Student: A tryptophan sits in a helix of this site, close to an alanine, a phenylalanine and a leucine. What suits such a surface?

The target is a DUF1491 family protein: MKRLRADLWVSAFIRLHTQRGNMCVIRQRGDEIAGQIWIEVDHLDGSSSLYVPAMQLEPDSQERIFEARFDHATYQDVNARIQQEQAFDPDFWVISLETRDTDIGLNVSESSA

The starting design is a 63-residue minibinder: MTAEEYFIMVLEEKGIKTPEEYDRWWREDVMKSPKKLKKYTDLFALVKNRANGELEKFLKENQ

Folding the sequences together gives this model.
């Protein structure tokens, strides 16, 4: 079973958003091969979102599915959650993205109401 | 073959093993060609979206 390394996935994501004219940088480096990838988004309207890996119960799934831990919330809440995780396990990636785009290019698990 | 497996194969064929090599490839090759820029942007979108049924269409369009 072959998976794209976390560091290469991050590189591709940053290039994608930089090409779109969005600021996209590594806030925290994680494990190069298998580190979880967390993405914080500044929507440039005073709100922020946080995307974290979604729980995947399928052992042979190779896609990176995210869930919105926060959606158009405050940066204070987003940052506090990131800092809380950094205190327990700093071996994950945090990517900072600033964009007005509504499509941030993630596969997001969404619940229907 | 998944879009992710295909993307890995492309990177291996080009000898890209590190983020620094990826960034150099992107800057020195991909960005110099609007055609390549669209191609590899679309390919990574397929990787992100689990759009494996779209891989064959992608390959046909980028022969």
């Amino acid at each position: 079973m072959k998976r794209l390394r976390a560091d290469l996935w991050v590189s591709a994501f940053i290039r994608l958003h930089t090409q779109r004219g969005n600021m996209c940088v590594i806030r925290q480096r994680g494990d190069e091969i298998a580190g979880q990838i967390w993405i914080e988004v500044d929507h440039l309207d005073g709100s922020s979102s946080l995307y974290v890996p979604a729980m995947q119960l399928e052992p042979d799934s190779q896609e990176r599915i995210f869930e919105a831990r926060f959606d158009h919330a405050t940066y204070q809440d987003v940052n506090a959650r990131i800092q809380q995780e950094q205190a327990f396990d700093p071996d994950f990636w945090v990517i900072s993205l600033e964009t007005r785009d509504t499509d941030i290019g993630l596969n997001v698990s969404e619940s229907s109401a | 073959m998944t879009a992710e497996e295909y993307f890995i194969m492309v990177l291996e064929e080009k000898g890209i093993k590190t983020p620094e090599e990826y960034d150099r490839w992107w800057r020195e090759d991909v960005m110099k060609s609007p055609k390549k820029l669209k191609k590899y942007t679309d390919l990574f979108a397929l990787v992100k979206n689990r759009a494996n049924g779209e891989l064959e269409k992608f390959l046909k369009e980028n022969q």

Tutor: We can compare each mutant with the baseline, the best design so far. All structures and effects on binding are computed, not measured, and reflect a prediction model's assessment of the interface.

Student: Every substitution is in the binder, and the partners we name are the target's. What about arginine 50 to asparagine, in a loop?

Tutor: The start has no reliable docked position, so Arg50's contacts are unknown. The mutant ranks far better and becomes the baseline. Asn50 rests against target Glu63. Perhaps a compact, neutral side chain fits here more easily than a long, positive one.

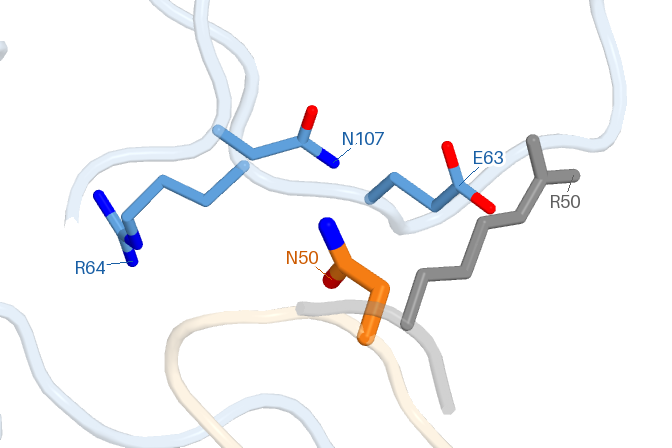
Arginine 50 to asparagine, with the old side chain gray, the new one orange, and target Glu63, Arg64 and Asn107 blue. Each close-up shows one of several predicted models, with close polar atoms joined by dashes; only those that persist from model to model count as bonds in the text.

Student: And lysine 48 to threonine, in helix 3?

Tutor: Lys48 lies against target Phe13, Leu16 and Gly105, hydrogen-bonds to Gly105's backbone, and sits near the likewise positive Arg20. Threonine is predicted to boost binding and is kept. It retains that bond, meets Trp9 and adds a backbone-to-backbone hydrogen bond with Asn107. Relief of charge repulsion may contribute.

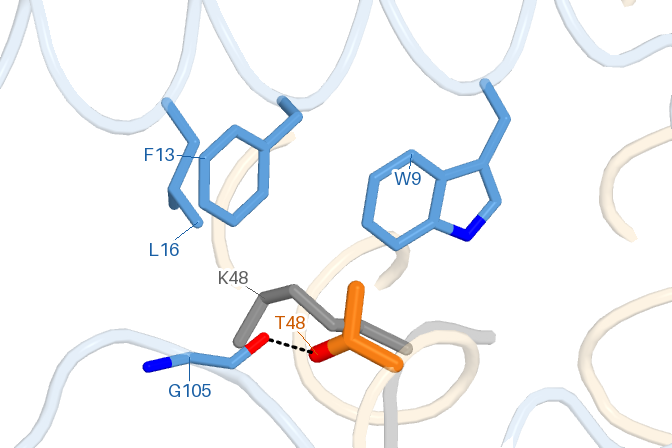
Lysine 48 to threonine, with target Trp9, Phe13, Leu16 and Gly105.

Student: What of leucine 11 to phenylalanine together with leucine 37 to threonine?

Tutor: Leu11 grazes target Leu4 and Leu8, while Leu37 leans on Gln19. The pair comes out behind in the prediction, so both leucines stay. Phe11 engages its partners more fully, but Thr37 hardly reaches Gln19. That loss may outweigh the gain, though neither substitution is tested alone.

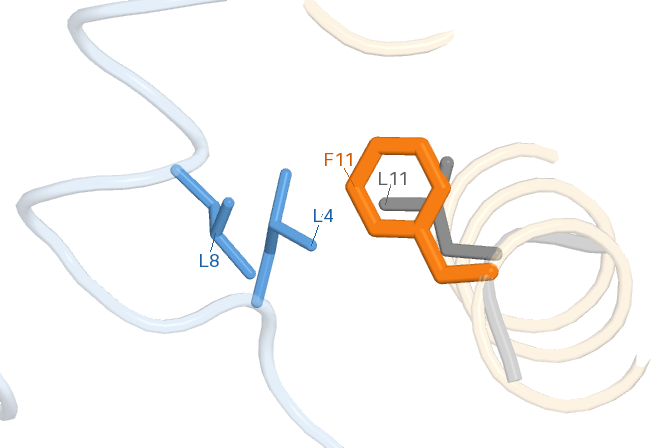
Leucine 11 to phenylalanine, with target Leu4 and Leu8.

Student: Asn50 touches target Glu63. How does asparagine 50 to tyrosine fare?

Tutor: It ranks worse, and asparagine remains. Tyr50 still touches Glu63 and even hydrogen-bonds to its backbone, so the contacts don't explain the decline.

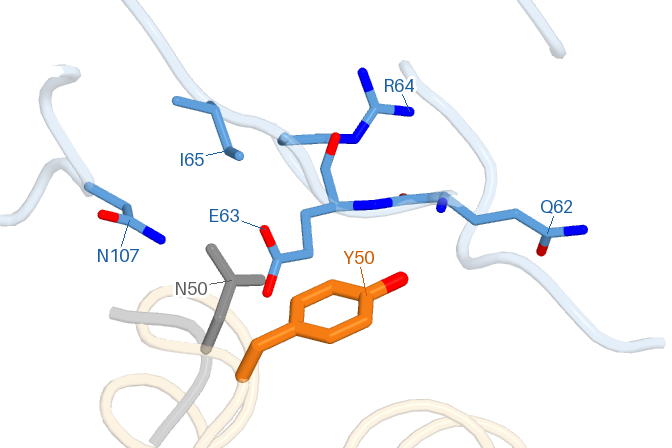
Asparagine 50 to tyrosine, with target Glu63, Arg64 and Asn107.

Student: In helix 2, Tyr22 covers target Ser11, Ala12 and Arg15. What happens with tyrosine 22 to arginine?

Tutor: The modelled interface deteriorates sharply, and the mutant is dropped. It cannot be placed with confidence. Plausibly, losing the ring and putting a positive charge beside Arg15 both hurt.

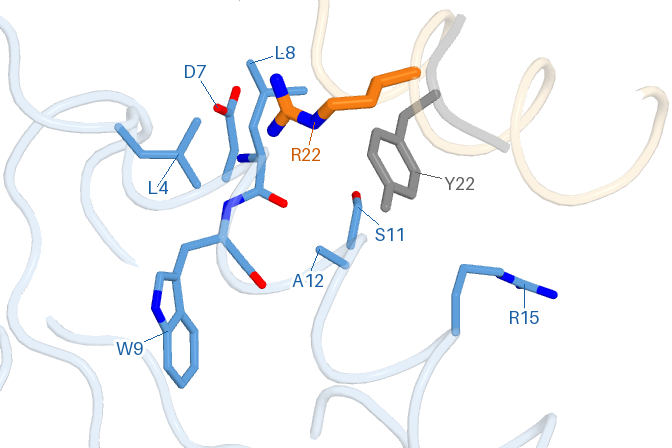
Tyrosine 22 to arginine, overlaid on the earlier pose, with target Ser11, Ala12 and Arg15.

Student: And phenylalanine 44 to arginine, in helix 3?

Tutor: Phe44 sits against target Trp9, Ala12, Phe13 and Leu16. Arginine ranks far worse and is set aside. No dependable complex emerges, probably because burying a charge in this hydrophobic patch is costly.

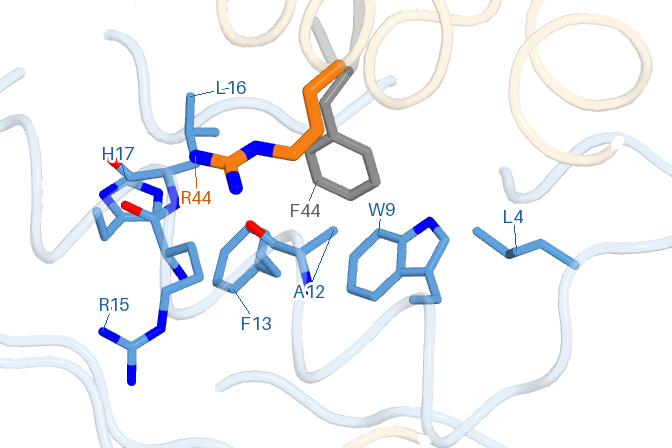
Phenylalanine 44 to arginine, overlaid on the earlier pose, with target Trp9, Ala12, Phe13 and Leu16.

Student: Met31, in helix 2, brushes target Gln19. What does methionine 31 to threonine do?

Tutor: The prediction is essentially unchanged, so methionine stays. Threonine makes the same glancing contact, suggesting a peripheral position.

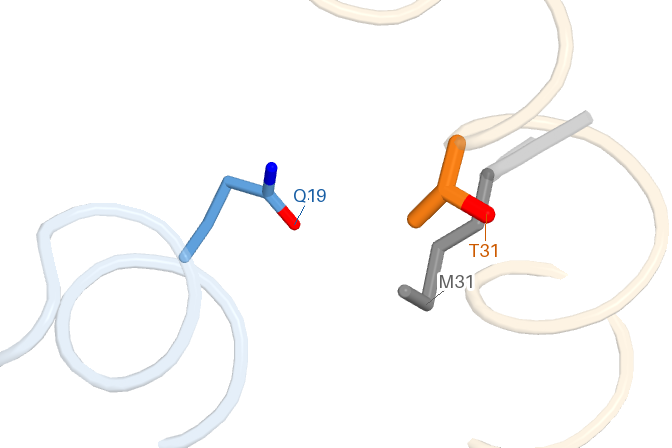
Methionine 31 to threonine, with target Gln19.

Student: Back at the ring on the target's hydrophobic patch, what about phenylalanine 44 to tyrosine?

Tutor: It is predicted to diminish binding greatly and is discarded. Tyr44 touches target Ala12, Phe13 and Leu16 and hydrogen-bonds to the backbone of Trp9 and Phe13. Those bonds may not repay the cost of squeezing in a hydroxyl and stripping away its water.

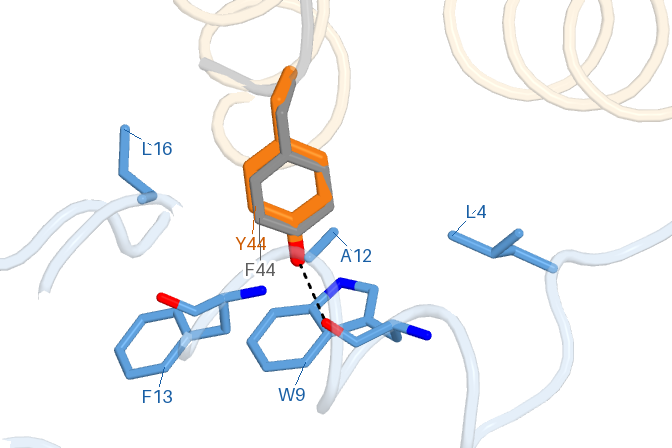
Phenylalanine 44 to tyrosine, with target Trp9, Ala12, Phe13 and Leu16.

Student: And phenylalanine 44 to leucine, starting from those same phenylalanine contacts?

Tutor: Leucine comes out ahead in the prediction and joins the baseline. It contacts target Ala12, Arg15 and Leu16. Binder Pro19, Ala45 and Thr48 gain contacts with Leu8, Leu16 and Phe13 respectively, while binder Glu4 leaves Arg3, and Phe7 and Tyr22 leave Ala12. A smaller hydrophobic side chain seems to let helix 3 settle more snugly.

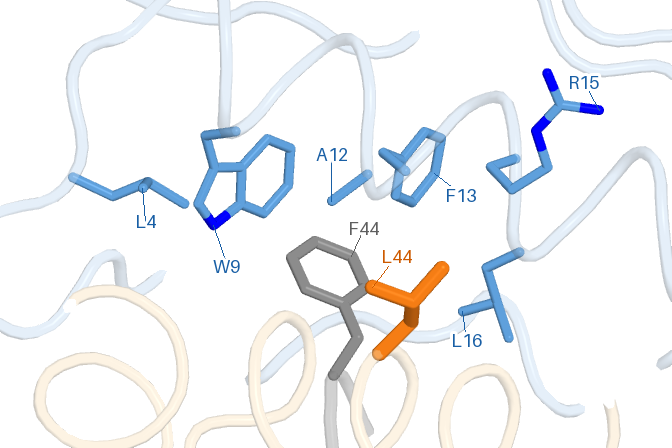
Phenylalanine 44 to leucine, with target Trp9, Ala12, Phe13, Arg15 and Leu16.

Student: What about tyrosine 22 to phenylalanine plus aspartate 23 to glutamate?

Tutor: Tyr22 now touches target Ser11, and Asp23 forms a salt bridge with Arg15. The modelled interface improves, and both substitutions carry forward. Phe22 spans Ser11, Ala12 and Arg15, Glu23 keeps the bridge, and binder Trp26 gains a hydrogen bond to Gln19, though some contacts elsewhere lapse. Better seating along the target helix is plausible, but the credit belongs to the pair.

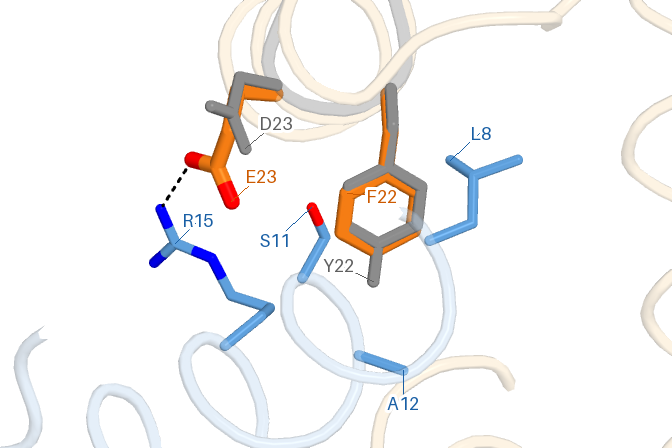
Tyrosine 22 to phenylalanine and aspartate 23 to glutamate, with target Ser11, Ala12 and Arg15.

Student: Suppose we combine leucine 44 to phenylalanine with alanine 45 to isoleucine?

Tutor: Leu44 meets target Ala12, Arg15 and Leu16, and Ala45 meets Leu16. This mutant ranks worse, leaving the baseline intact. Phe44 resumes its earlier contacts and Ile45 keeps Leu16, but binder Thr48 loses Ala12 and Phe13, and Trp26 loses its hydrogen bond. The combined bulk may prop the surfaces apart.

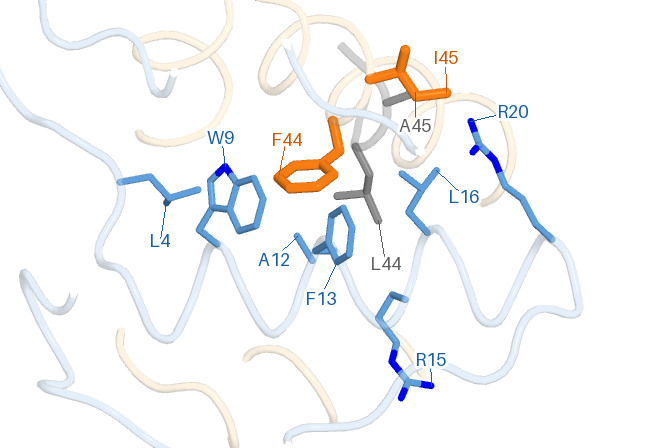
Leucine 44 to phenylalanine and alanine 45 to isoleucine, with target Trp9, Ala12, Phe13 and Leu16.

Student: Thr48 nestles against target Trp9, Ala12 and Phe13 and bonds to Gly105's backbone. How about threonine 48 to tryptophan?

Tutor: It falls far behind in the prediction, so threonine stays. The binder's placement becomes uncertain, which suggests too little room for so large a ring.

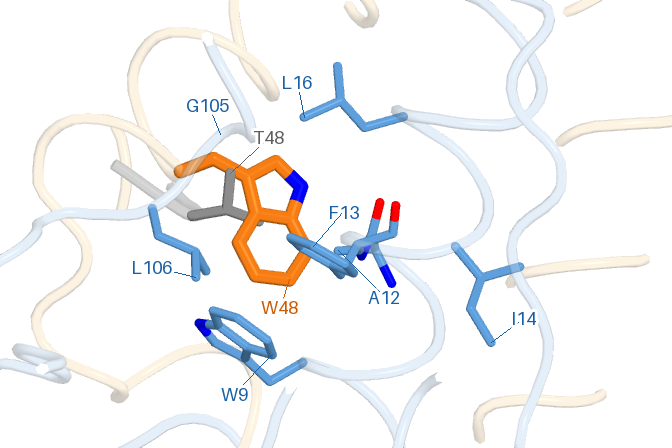
Threonine 48 to tryptophan, overlaid on the earlier pose, with target Trp9, Ala12, Phe13 and Gly105.

Student: And tryptophan 26 to phenylalanine with asparagine 50 to glycine?

Tutor: Trp26 lies on target Arg15 and Gln19, hydrogen-bonding to the latter. Asn50 touches Glu63 and Asn107 and bonds to Arg64's backbone. The mutant ranks about level and isn't adopted. Phe26 preserves the packing, while Gly50 only skims Asn107, so the lost hydrogen bonds appear dispensable in this combination.

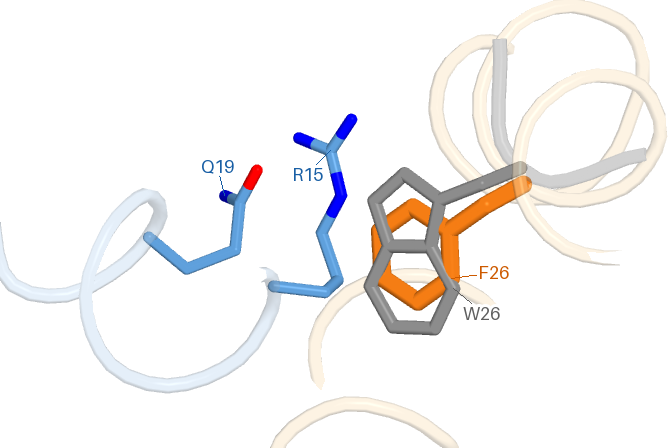
Tryptophan 26 to phenylalanine, with target Arg15 and Gln19.

Student: Phe22 covers target Ser11, Ala12 and Arg15. What follows from phenylalanine 22 to glutamate?

Tutor: Predicted binding diminishes steeply, and phenylalanine is retained. No trustworthy arrangement remains, although glutamate could in principle pair with Arg15. Since both charges fare badly here, the position probably needs a ring's broad, uncharged surface.

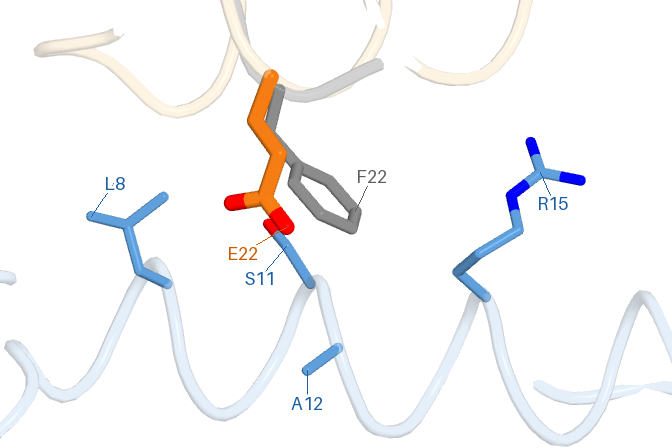
Phenylalanine 22 to glutamate, overlaid on the earlier pose, with target Ser11, Ala12 and Arg15.

Student: In helix 1, Phe7 contacts target Leu4 and Ala12. What about phenylalanine 7 to tryptophan?

Tutor: The ranking hardly moves, and Phe7 stays. Trp7 holds Leu4 but loses Ala12, while binder Pro19 picks up Leu8, possibly an even trade.

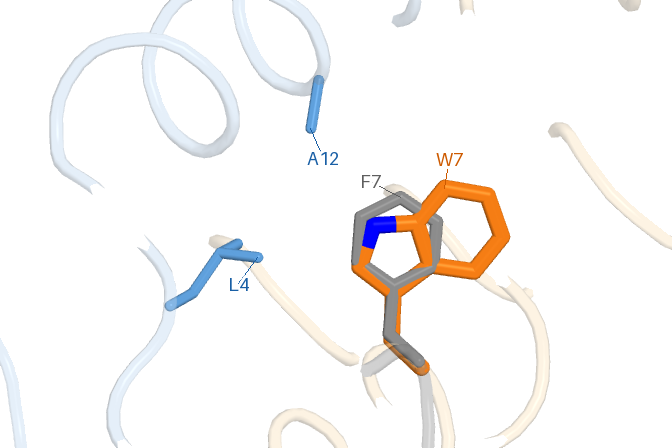
Phenylalanine 7 to tryptophan, with target Leu4 and Ala12.

Student: And threonine 41 to serine, where helix 3 rests on target Gln19?

Tutor: The prediction is roughly a tie, so threonine remains. Ser41 only grazes Leu16 and Gln19, and binder Ala45 and Thr48 lose some packing. Threonine's extra methyl apparently matters little.

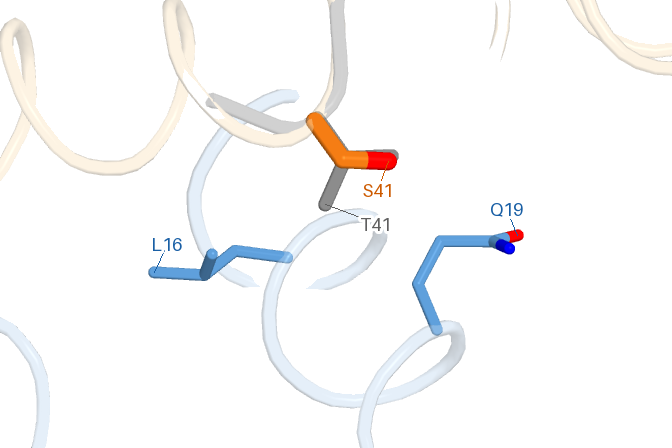
Threonine 41 to serine, with target Leu16 and Gln19.

Student: What of threonine 48 to glycine alongside asparagine 50 to glycine?

Tutor: Thr48 engages target Trp9, Ala12, Phe13 and Gly105, and Asn50 engages Glu63, Arg64 and Asn107. This ranks about the same, and the baseline stands. Gly48 makes a backbone-to-backbone hydrogen bond with Asn107, which Gly50 just brushes. Avoiding bulk here may matter more than making side-chain contacts.

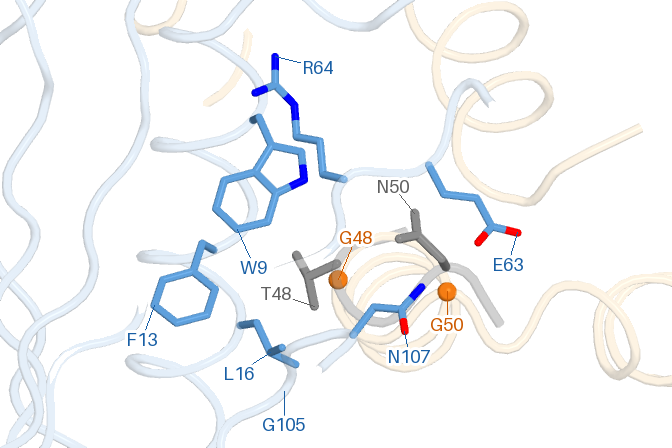
Threonine 48 to glycine and asparagine 50 to glycine, with target Trp9, Phe13, Glu63, Gly105 and Asn107.

Student: Glu12, in helix 1, forms a salt bridge with target Lys2. How does glutamate 12 to arginine do?

Tutor: It ranks far worse and is not kept. The model finds no convincing placement, likely because the reversed charge turns attraction to Lys2 into repulsion.

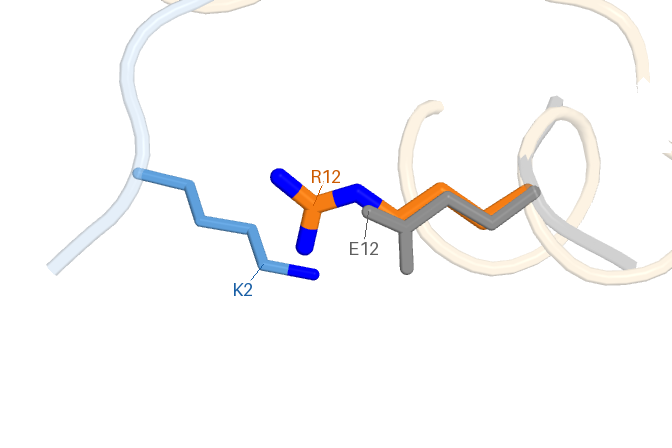
Glutamate 12 to arginine, overlaid on the earlier pose, with target Lys2.

Student: Which design leads overall?

Tutor: The one carrying Phe22, Glu23, Leu44, Thr48 and Asn50. It ranks far better than the start, with a confidently predicted interface.

Its sequence is: MTAEEYFIMVLEEKGIKTPEEFERWWREDVMKSPKKLKKYTDLLALVTNNANGELEKFLKENQ

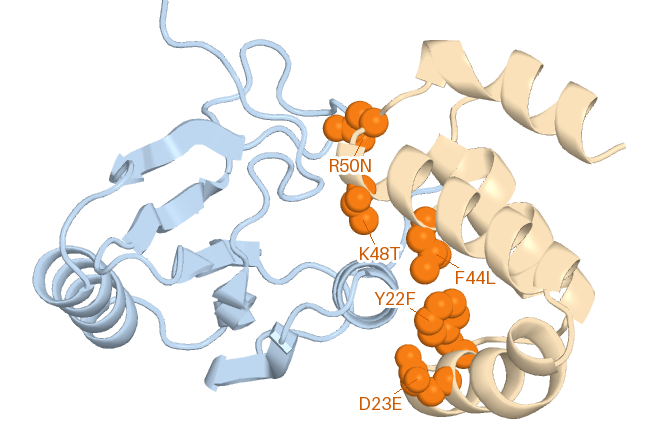
The final complex, with the target pale blue, the binder pale orange, and side chains that differ from the start as orange spheres.

Student: So what does this target want from a binder?

Tutor: The predictions favor nonpolar cover for the target helix around Ala12, Arg15 and Leu16, from an aromatic ring at binder position 22 and leucine at 44. They favor small, neutral residues at 48 and 50, and an acid at 12 facing target Lys2. In the leading model, binder Glu23 also pairs with Arg15, Phe7 and Ile8 cover Leu4, and Trp26, Leu37 and Thr41 surround Gln19.

Positions 7 and 26 appear to accept another aromatic ring, and 31 and 41 a smaller side chain. The predictions argue against charge at 22, arginine or tyrosine at 44, long or bulky side chains at 48 and 50, and a positive charge at 12.